# A minibinder against a bacterial macro domain

The starting design is a helical minibinder of 87 residues, set against a macro domain-containing protein from Alphaproteobacteria.

Target sequence: MVAVRQRWPLWSDQYKEREVTDLRVLQGDIATLDVDVIVNAAAPGLGGGTGVSRAIHGAAGPDLFAAATALDPVGRGDAGITPGFALKARWVVHAVGPVYVTGKLGEDKVLARCYRRALELCVEKQGRSIAFPAISTGAYRFPKDQAARIAVETVRAFVGECPDALDQVLFVATGGDNIRELTAALSAQP

Starting binder: MKPYAEMSKDEKMELADFFIELYRAYKTGEEEDKKAFDKYVKEYSKDEYREMIKDAKEALKTNVTPYKRELLKEGIEVYKFIIKYLN

Structure prediction before any mutation:
Amino acid sequence: MVAVRQRWPLWSDQYKEREVTDLRVLQGDIATLDVDVIVNAAAPGLGGGTGVSRAIHGAAGPDLFAAATALDPVGRGDAGITPGFALKARWVVHAVGPVYVTGKLGEDKVLARCYRRALELCVEKQGRSIAFPAISTGAYRFPKDQAARIAVETVRAFVGECPDALDQVLFVATGGDNIRELTAALSAQP
Amino acid sequence: MKPYAEMSKDEKMELADFFIELYRAYKTGEEEDKKAFDKYVKEYSKDEYREMIKDAKEALKTNVTPYKRELLKEGIEVYKFIIKYLN
């Protein structure tokens, strides 16, 4: 009887392809996306709203409202997570963005923290794909160019820190101005 | 800006949230915050602010969440301040 040999790995780290997180801008309705997590641009109190929030709540059904409002309190710059209910997405992250006044009250840091908290919650739920709306660029009046730069920079920093955490990040908007600014920000070098 | 009369109920709630934060910035006393307050409050007329107060008081008569109740109460006080400010 021949002795059984231990097998060496047939490959090493030098043969692994590096995984690269796919970052894309998408014009469309975030509520229709088949990803692990979609992010809702929520107001404090987490109940309903306009624009993106209305679309997400409408598509998810009424159980989303009950689950989201049970997360309160969630402050500006923070987020909570609920199931997706009737959405294709498995989870909804409800991120509460800043109101932009002068740009000198730390609004940029609050916005960046929304993106980071959402990414952290996605990874915590073992999600590998996440879609972001253009947080705070509607009624909260965050300038679209600055918001796009913050969104892309924050996501790039997170992906750099955690390169194996995510397969895909989508930056989603319906309006051409946000699409243009997100595209420009994504085309810019880190 | 969107005319106030054309706003939905949810848009009106988000507008109140904006003015509450704007007023909080104004109260810091910083010159830039005061300039921002002056700029934005002039986007609506005193009559529109009176209508905002009327709508908020009417909404308080309905079954609103605790968060919405506090927002509406605070919004009324901010709108009253703005009306005086614009005199």

Binder helix 1 supplies most of the interface, lying across target loops that carry Thr50, Arg76, Val99, Val101 and Tyr140. Helix 2 meets the target's Lys104, Leu105 and Arg141, while helix 4 reaches its Pro44 and Gly45. All structures and binding effects here are computed, and none has been tested by experiment.

Each variant is compared with the template, meaning the best design so far.

## Helices 1 and 2 against the target loops

Binder Asp33 rests against target Leu105. What is the verdict on D33S?

Prediction: Strongly beneficial, and D33S enters the template. Ser33 only grazes the target's Thr102 and Leu105, while binder Glu32 gains contact with Thr102. Removing a carboxylate from beside a hydrophobic leucine probably lowers the cost of shedding water there.

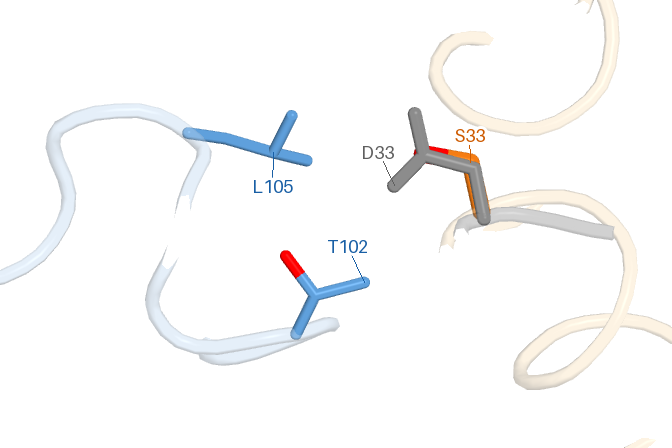
D33S near target Thr102 and Leu105, with the old side chain gray, the new one orange and target residues blue. Each close-up shows one of several predicted models, with close polar atoms joined by dashes; the text goes by what most predictions agree on, which may be fewer bonds.

Binder Asp10 touches target Gly49. Would D10E count as an affinity-maturing mutation?

Prediction: No, affinity stays flat, and the template keeps Asp10. Glutamate also reaches target Thr50, but carrying the same charge a little farther seems to add little.

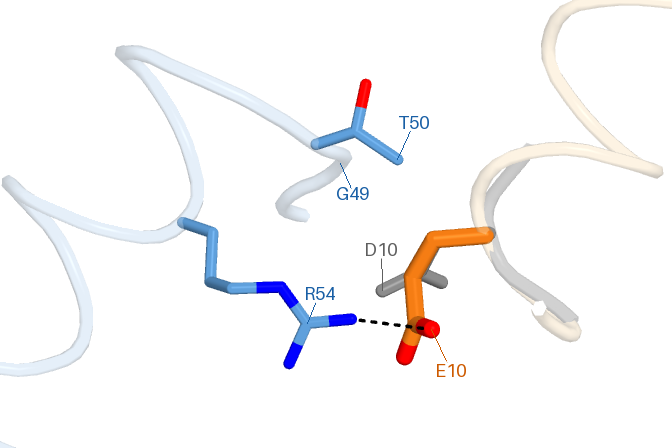
D10E with target Gly49, Thr50 and Arg54.

Binder Glu21 lies against target Arg76 and Val99, forming a salt bridge with the arginine. Does E21D make the design bind better?

Prediction: No, it binds far worse. Asp21 keeps the salt bridge and the Val99 contact but no longer packs along Arg76. This suggests that glutamate's length matters in addition to its charge.

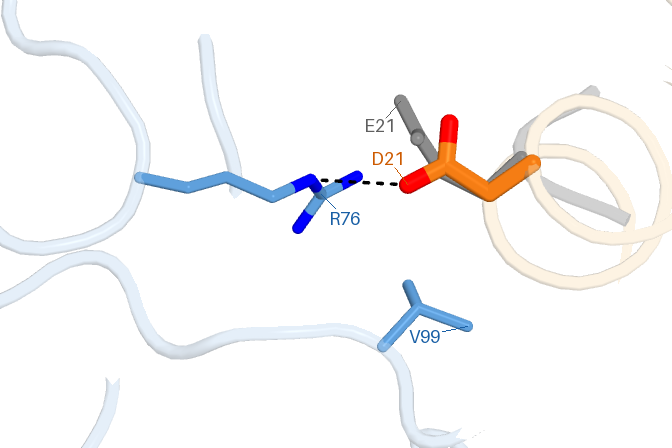
E21D with target Arg76 and Val99.

In the template, binder Met1 touches target Arg141, and binder Glu32 touches target Thr102 and Lys104. True or false: M1P together with E32D would impair recognition?

Prediction: False; recognition improves, and both mutations join the template. Pro1 has no lasting target contact, while Asp32 stays against Thr102 and forms a salt bridge with Lys104. The shorter acid may suit that lysine, but neither mutation is tested alone, so the credit belongs to the pair.

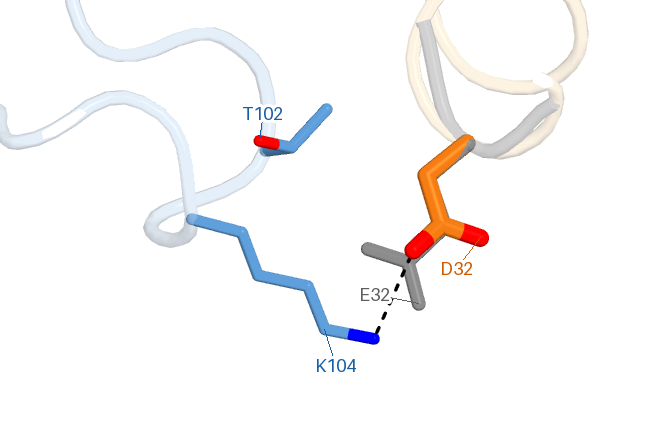
E32D with target Thr102 and Lys104.

## The middle of helix 1

Binder Leu22 just brushes target Val101. Would L22K be worth keeping for binding?

Prediction: No, binding declines sharply. Lys22 lies against Val101 and hydrogen-bonds to the backbone of target Tyr100, so the contacts alone do not explain the loss. Partly burying a charge beside valine may cost more than the hydrogen bond repays.

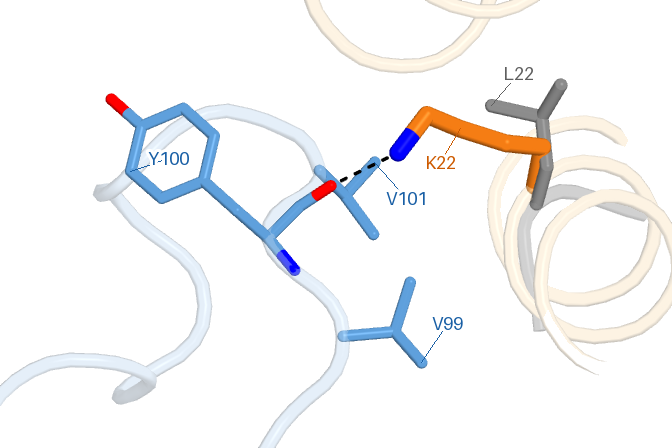
L22K with target Val99, Tyr100 and Val101.

Binder Asp17 forms a salt bridge with target Arg76 and both touches and hydrogen-bonds to target Tyr140. Binder Asp32 meets target Thr102 and Lys104. What is the verdict on D17Y with D32E?

Prediction: Strongly detrimental. Tyr17 contacts the target's Pro44, Val99 and Tyr140 but gives up the aspartate's polar bonds, and binder Glu14 loses touch with target Ala139. Glu32 retains the Lys104 salt bridge, making position 17 the likelier cause, though the two effects are not separated.

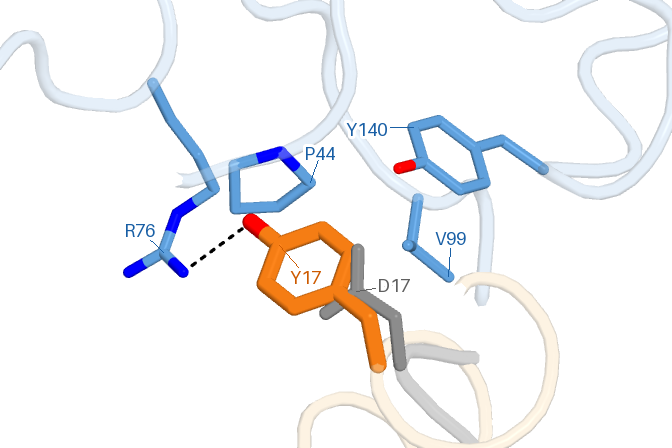
D17Y with target Pro44, Arg76, Val99 and Tyr140.

Would D17F alone, replacing the same binder partner of target Arg76 and Tyr140, mature affinity?

Prediction: No, it erodes affinity severely. Phe17 sits against target Ala43, Pro44 and Tyr140 without the salt bridge or hydrogen bond. Binder Asp10 gains a salt bridge to target Arg54, but target Thr50 loses its contact with binder Glu11 and a hydrogen bond from binder Glu14. Both aromatic replacements suggest that ring packing cannot stand in for the aspartate's polar bonds.

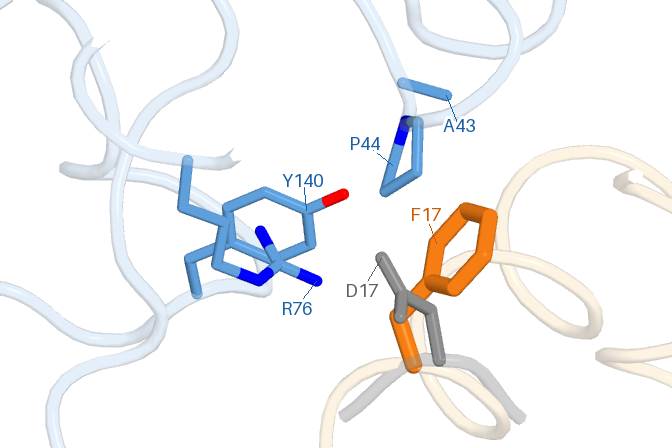
D17F with target Ala43, Pro44, Arg76 and Tyr140.

Binder Leu15 grazes target Arg141, while binder Glu21 pairs with target Arg76 and touches Val99. Do L15R and E21F together improve binding?

Prediction: No, the variant binds far worse. Arg15 brings positive charge close to Arg141, and Phe21 leaves Arg76, resting on target Val99 and Val101. Repulsion, the lost salt bridge or both could be responsible.

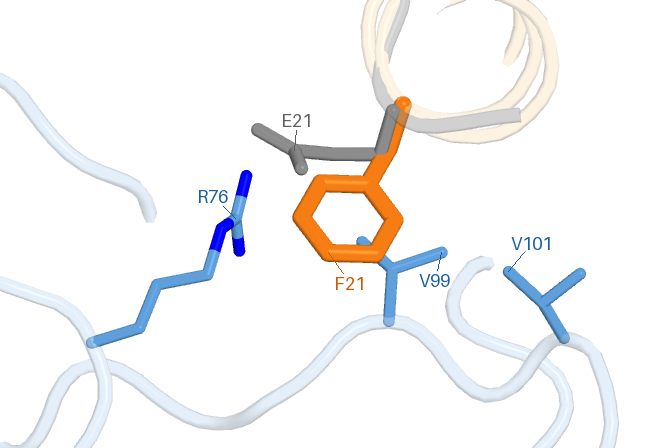
E21F with target Arg76, Val99 and Val101.

## Helix 4 and the later turns of helix 1

Binder Tyr67 lies over target Pro44 and Gly45. Is it true that Y67F would impair recognition?

Prediction: Not true; recognition holds steady, and Tyr67 stays. Phenylalanine covers the same residues, suggesting that the hydroxyl contributes little.

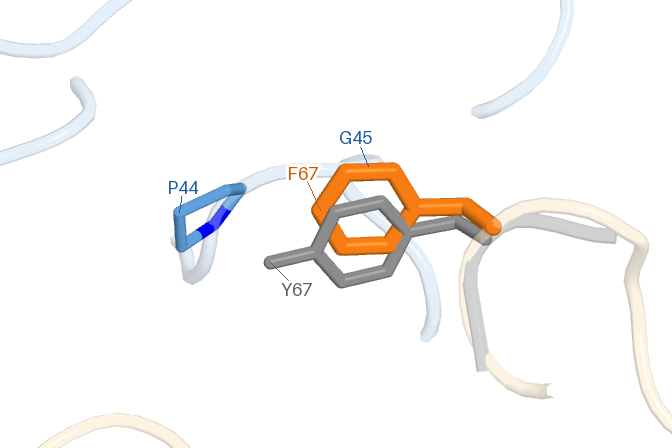
Y67F with target Pro44 and Gly45.

Binder Ala25 sits against target Val101. If A25I were adopted, would it earn its place?

Prediction: No, binding falls steeply. Ile25 touches both Val101 and target Leu105, but binder Glu21 stops packing along target Arg76, and binder Asp32 loses target Thr102. The bulky, branched side chain may wedge neighboring contacts apart.

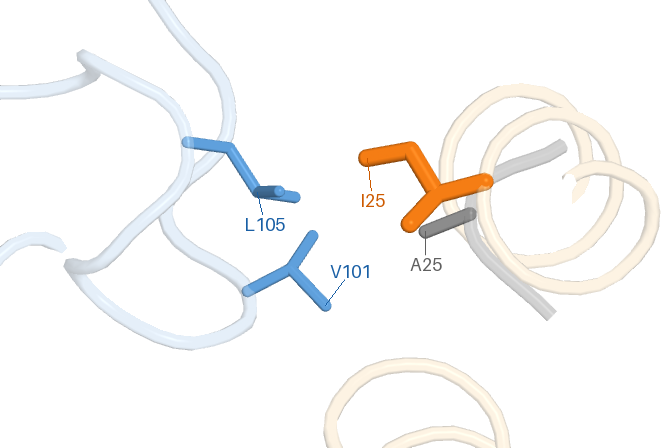
A25I with target Val101 and Leu105.

Binder Glu21 offers target Arg76 both charge and packing, and also touches target Val99. What is the verdict on E21W?

Prediction: Strongly detrimental. Tryptophan still lies against both residues but cannot form the salt bridge, which is the likely reason for the loss.

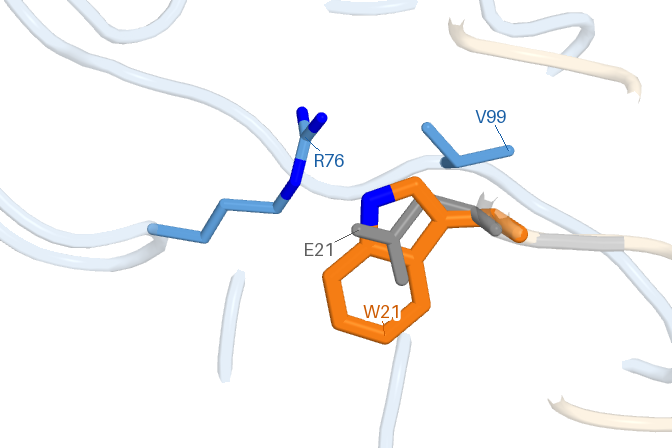
E21W with target Arg76 and Val99.

Would E21Y, at that same binder site beside target Arg76 and Val99, be affinity-maturing?

Prediction: No, it greatly erodes affinity. Tyr21 touches both and adds target Val101, again with no salt bridge. Of the residues tried here, only glutamate combines charge pairing with packing on Arg76, and the site appears to need both.

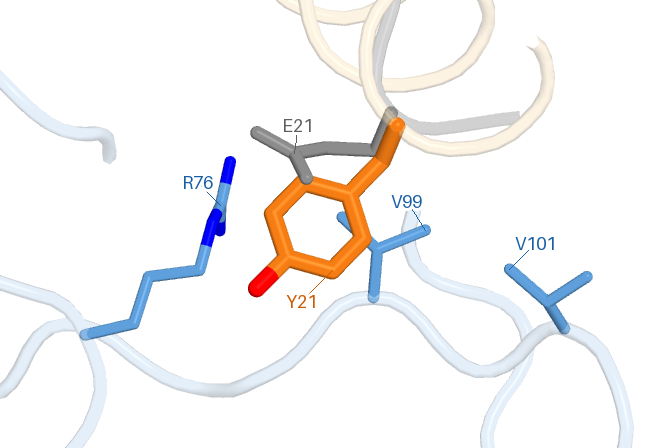
E21Y with target Arg76, Val99 and Val101.

Binder Ile20 makes no consistent target contact, and binder Tyr67 covers target Pro44 and Gly45. Does I20L with Y67F strengthen binding?

Prediction: No, binding stays about the same, and neither is carried forward. Leu20 likewise has no regular partner on the target, and Phe67 keeps the ring's contacts, so these conservative swaps seem to leave the interface intact.

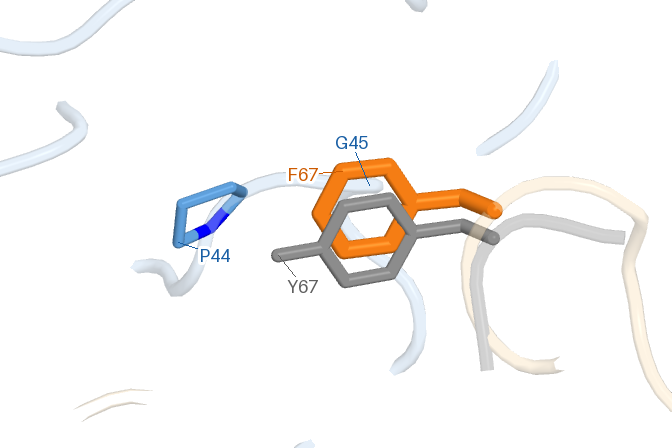
Y67F beside target Pro44 and Gly45.

## Along the target loop from Val101 to Lys104

Binder Asp32 touches target Thr102 and forms a salt bridge with target Lys104. True or false: D32Q would impair recognition?

Prediction: True, recognition is impaired. Gln32 rests against Lys104 but loses the salt bridge and the Thr102 contact, which may matter in this template.

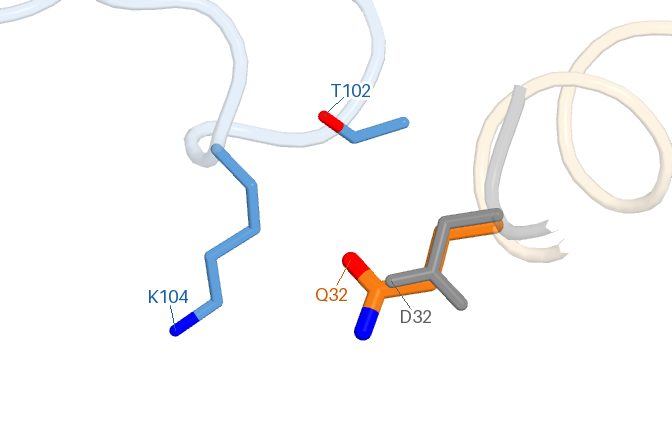
D32Q with target Thr102 and Lys104.

Binder Leu22 makes only glancing contact with target Val101. Would L22V be worth keeping?

Prediction: Yes, binding improves, and L22V enters the template. Val22 packs against Val101, and binder Tyr40 now does too. A compact nonpolar side chain probably lets the target valine settle closer, without the charge that lysine brings.

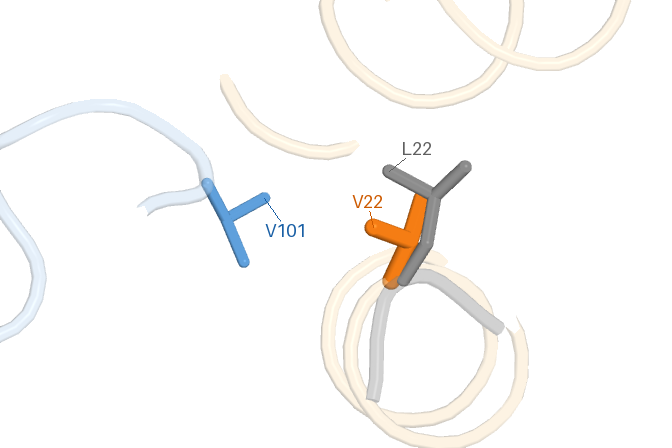
L22V with target Val101.

With Val22 in place, binder Asp32 still touches target Thr102 and pairs with Lys104. What is the verdict on D32Q in this template?

Prediction: Neutral, so Asp32 stays. Gln32 again keeps only packing against Lys104, and binder Tyr40 loses target Val101. The contacts do not explain why the mutation is tolerated here, but the value of the acid appears to depend on its surroundings.

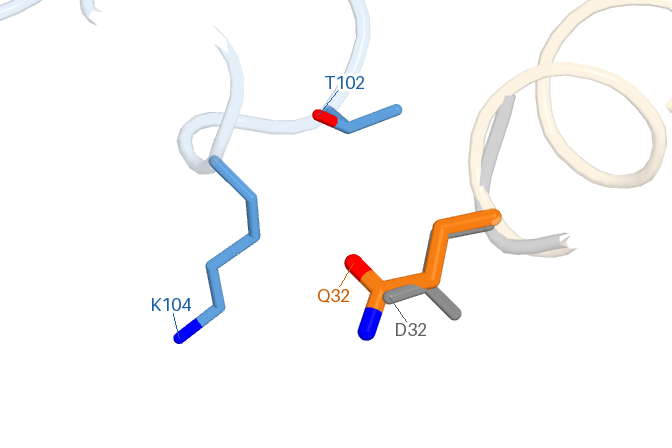
D32Q beside target Thr102 and Lys104.

## The interface as a whole

The best design carries M1P, L22V, E32D and D33S. It is predicted to bind far better than the start, and its interface is modeled with confidence.

Final binder: PKPYAEMSKDEKMELADFFIEVYRAYKTGEEDSKKAFDKYVKEYSKDEYREMIKDAKEALKTNVTPYKRELLKEGIEVYKFIIKYLN

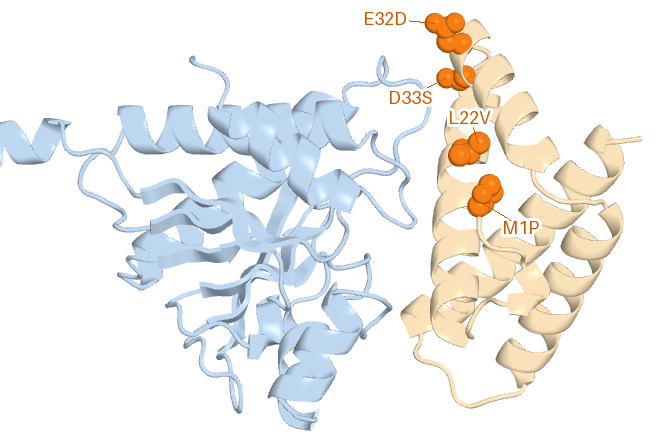
The final complex, with the target pale blue, the binder pale orange and side chains that differ from the start as orange spheres.

What does this target want from a binder? The predictions favor two acids facing target Arg76: binder Asp17, which also hydrogen-bonds to target Tyr140, and binder Glu21, which is long enough to pack along the arginine. Near target Val101 and Leu105 they favor small side chains, with valine at binder position 22, alanine at 25 and serine at 33. Aspartate at 32 suits target Lys104, though its advantage varies with the template.

Binder position 10 accepts either acid, and 67 accepts tyrosine or phenylalanine. The modeled interface also includes binder Glu14 at target Thr50, and binder Phe18, Tyr40 and Glu43 around target Arg141, although no variant tests them.

The predictions argue against aromatic rings at binder positions 17 and 21, a shorter acid at 21, lysine at 22 and isoleucine's bulk at 25, even where these bring new contacts.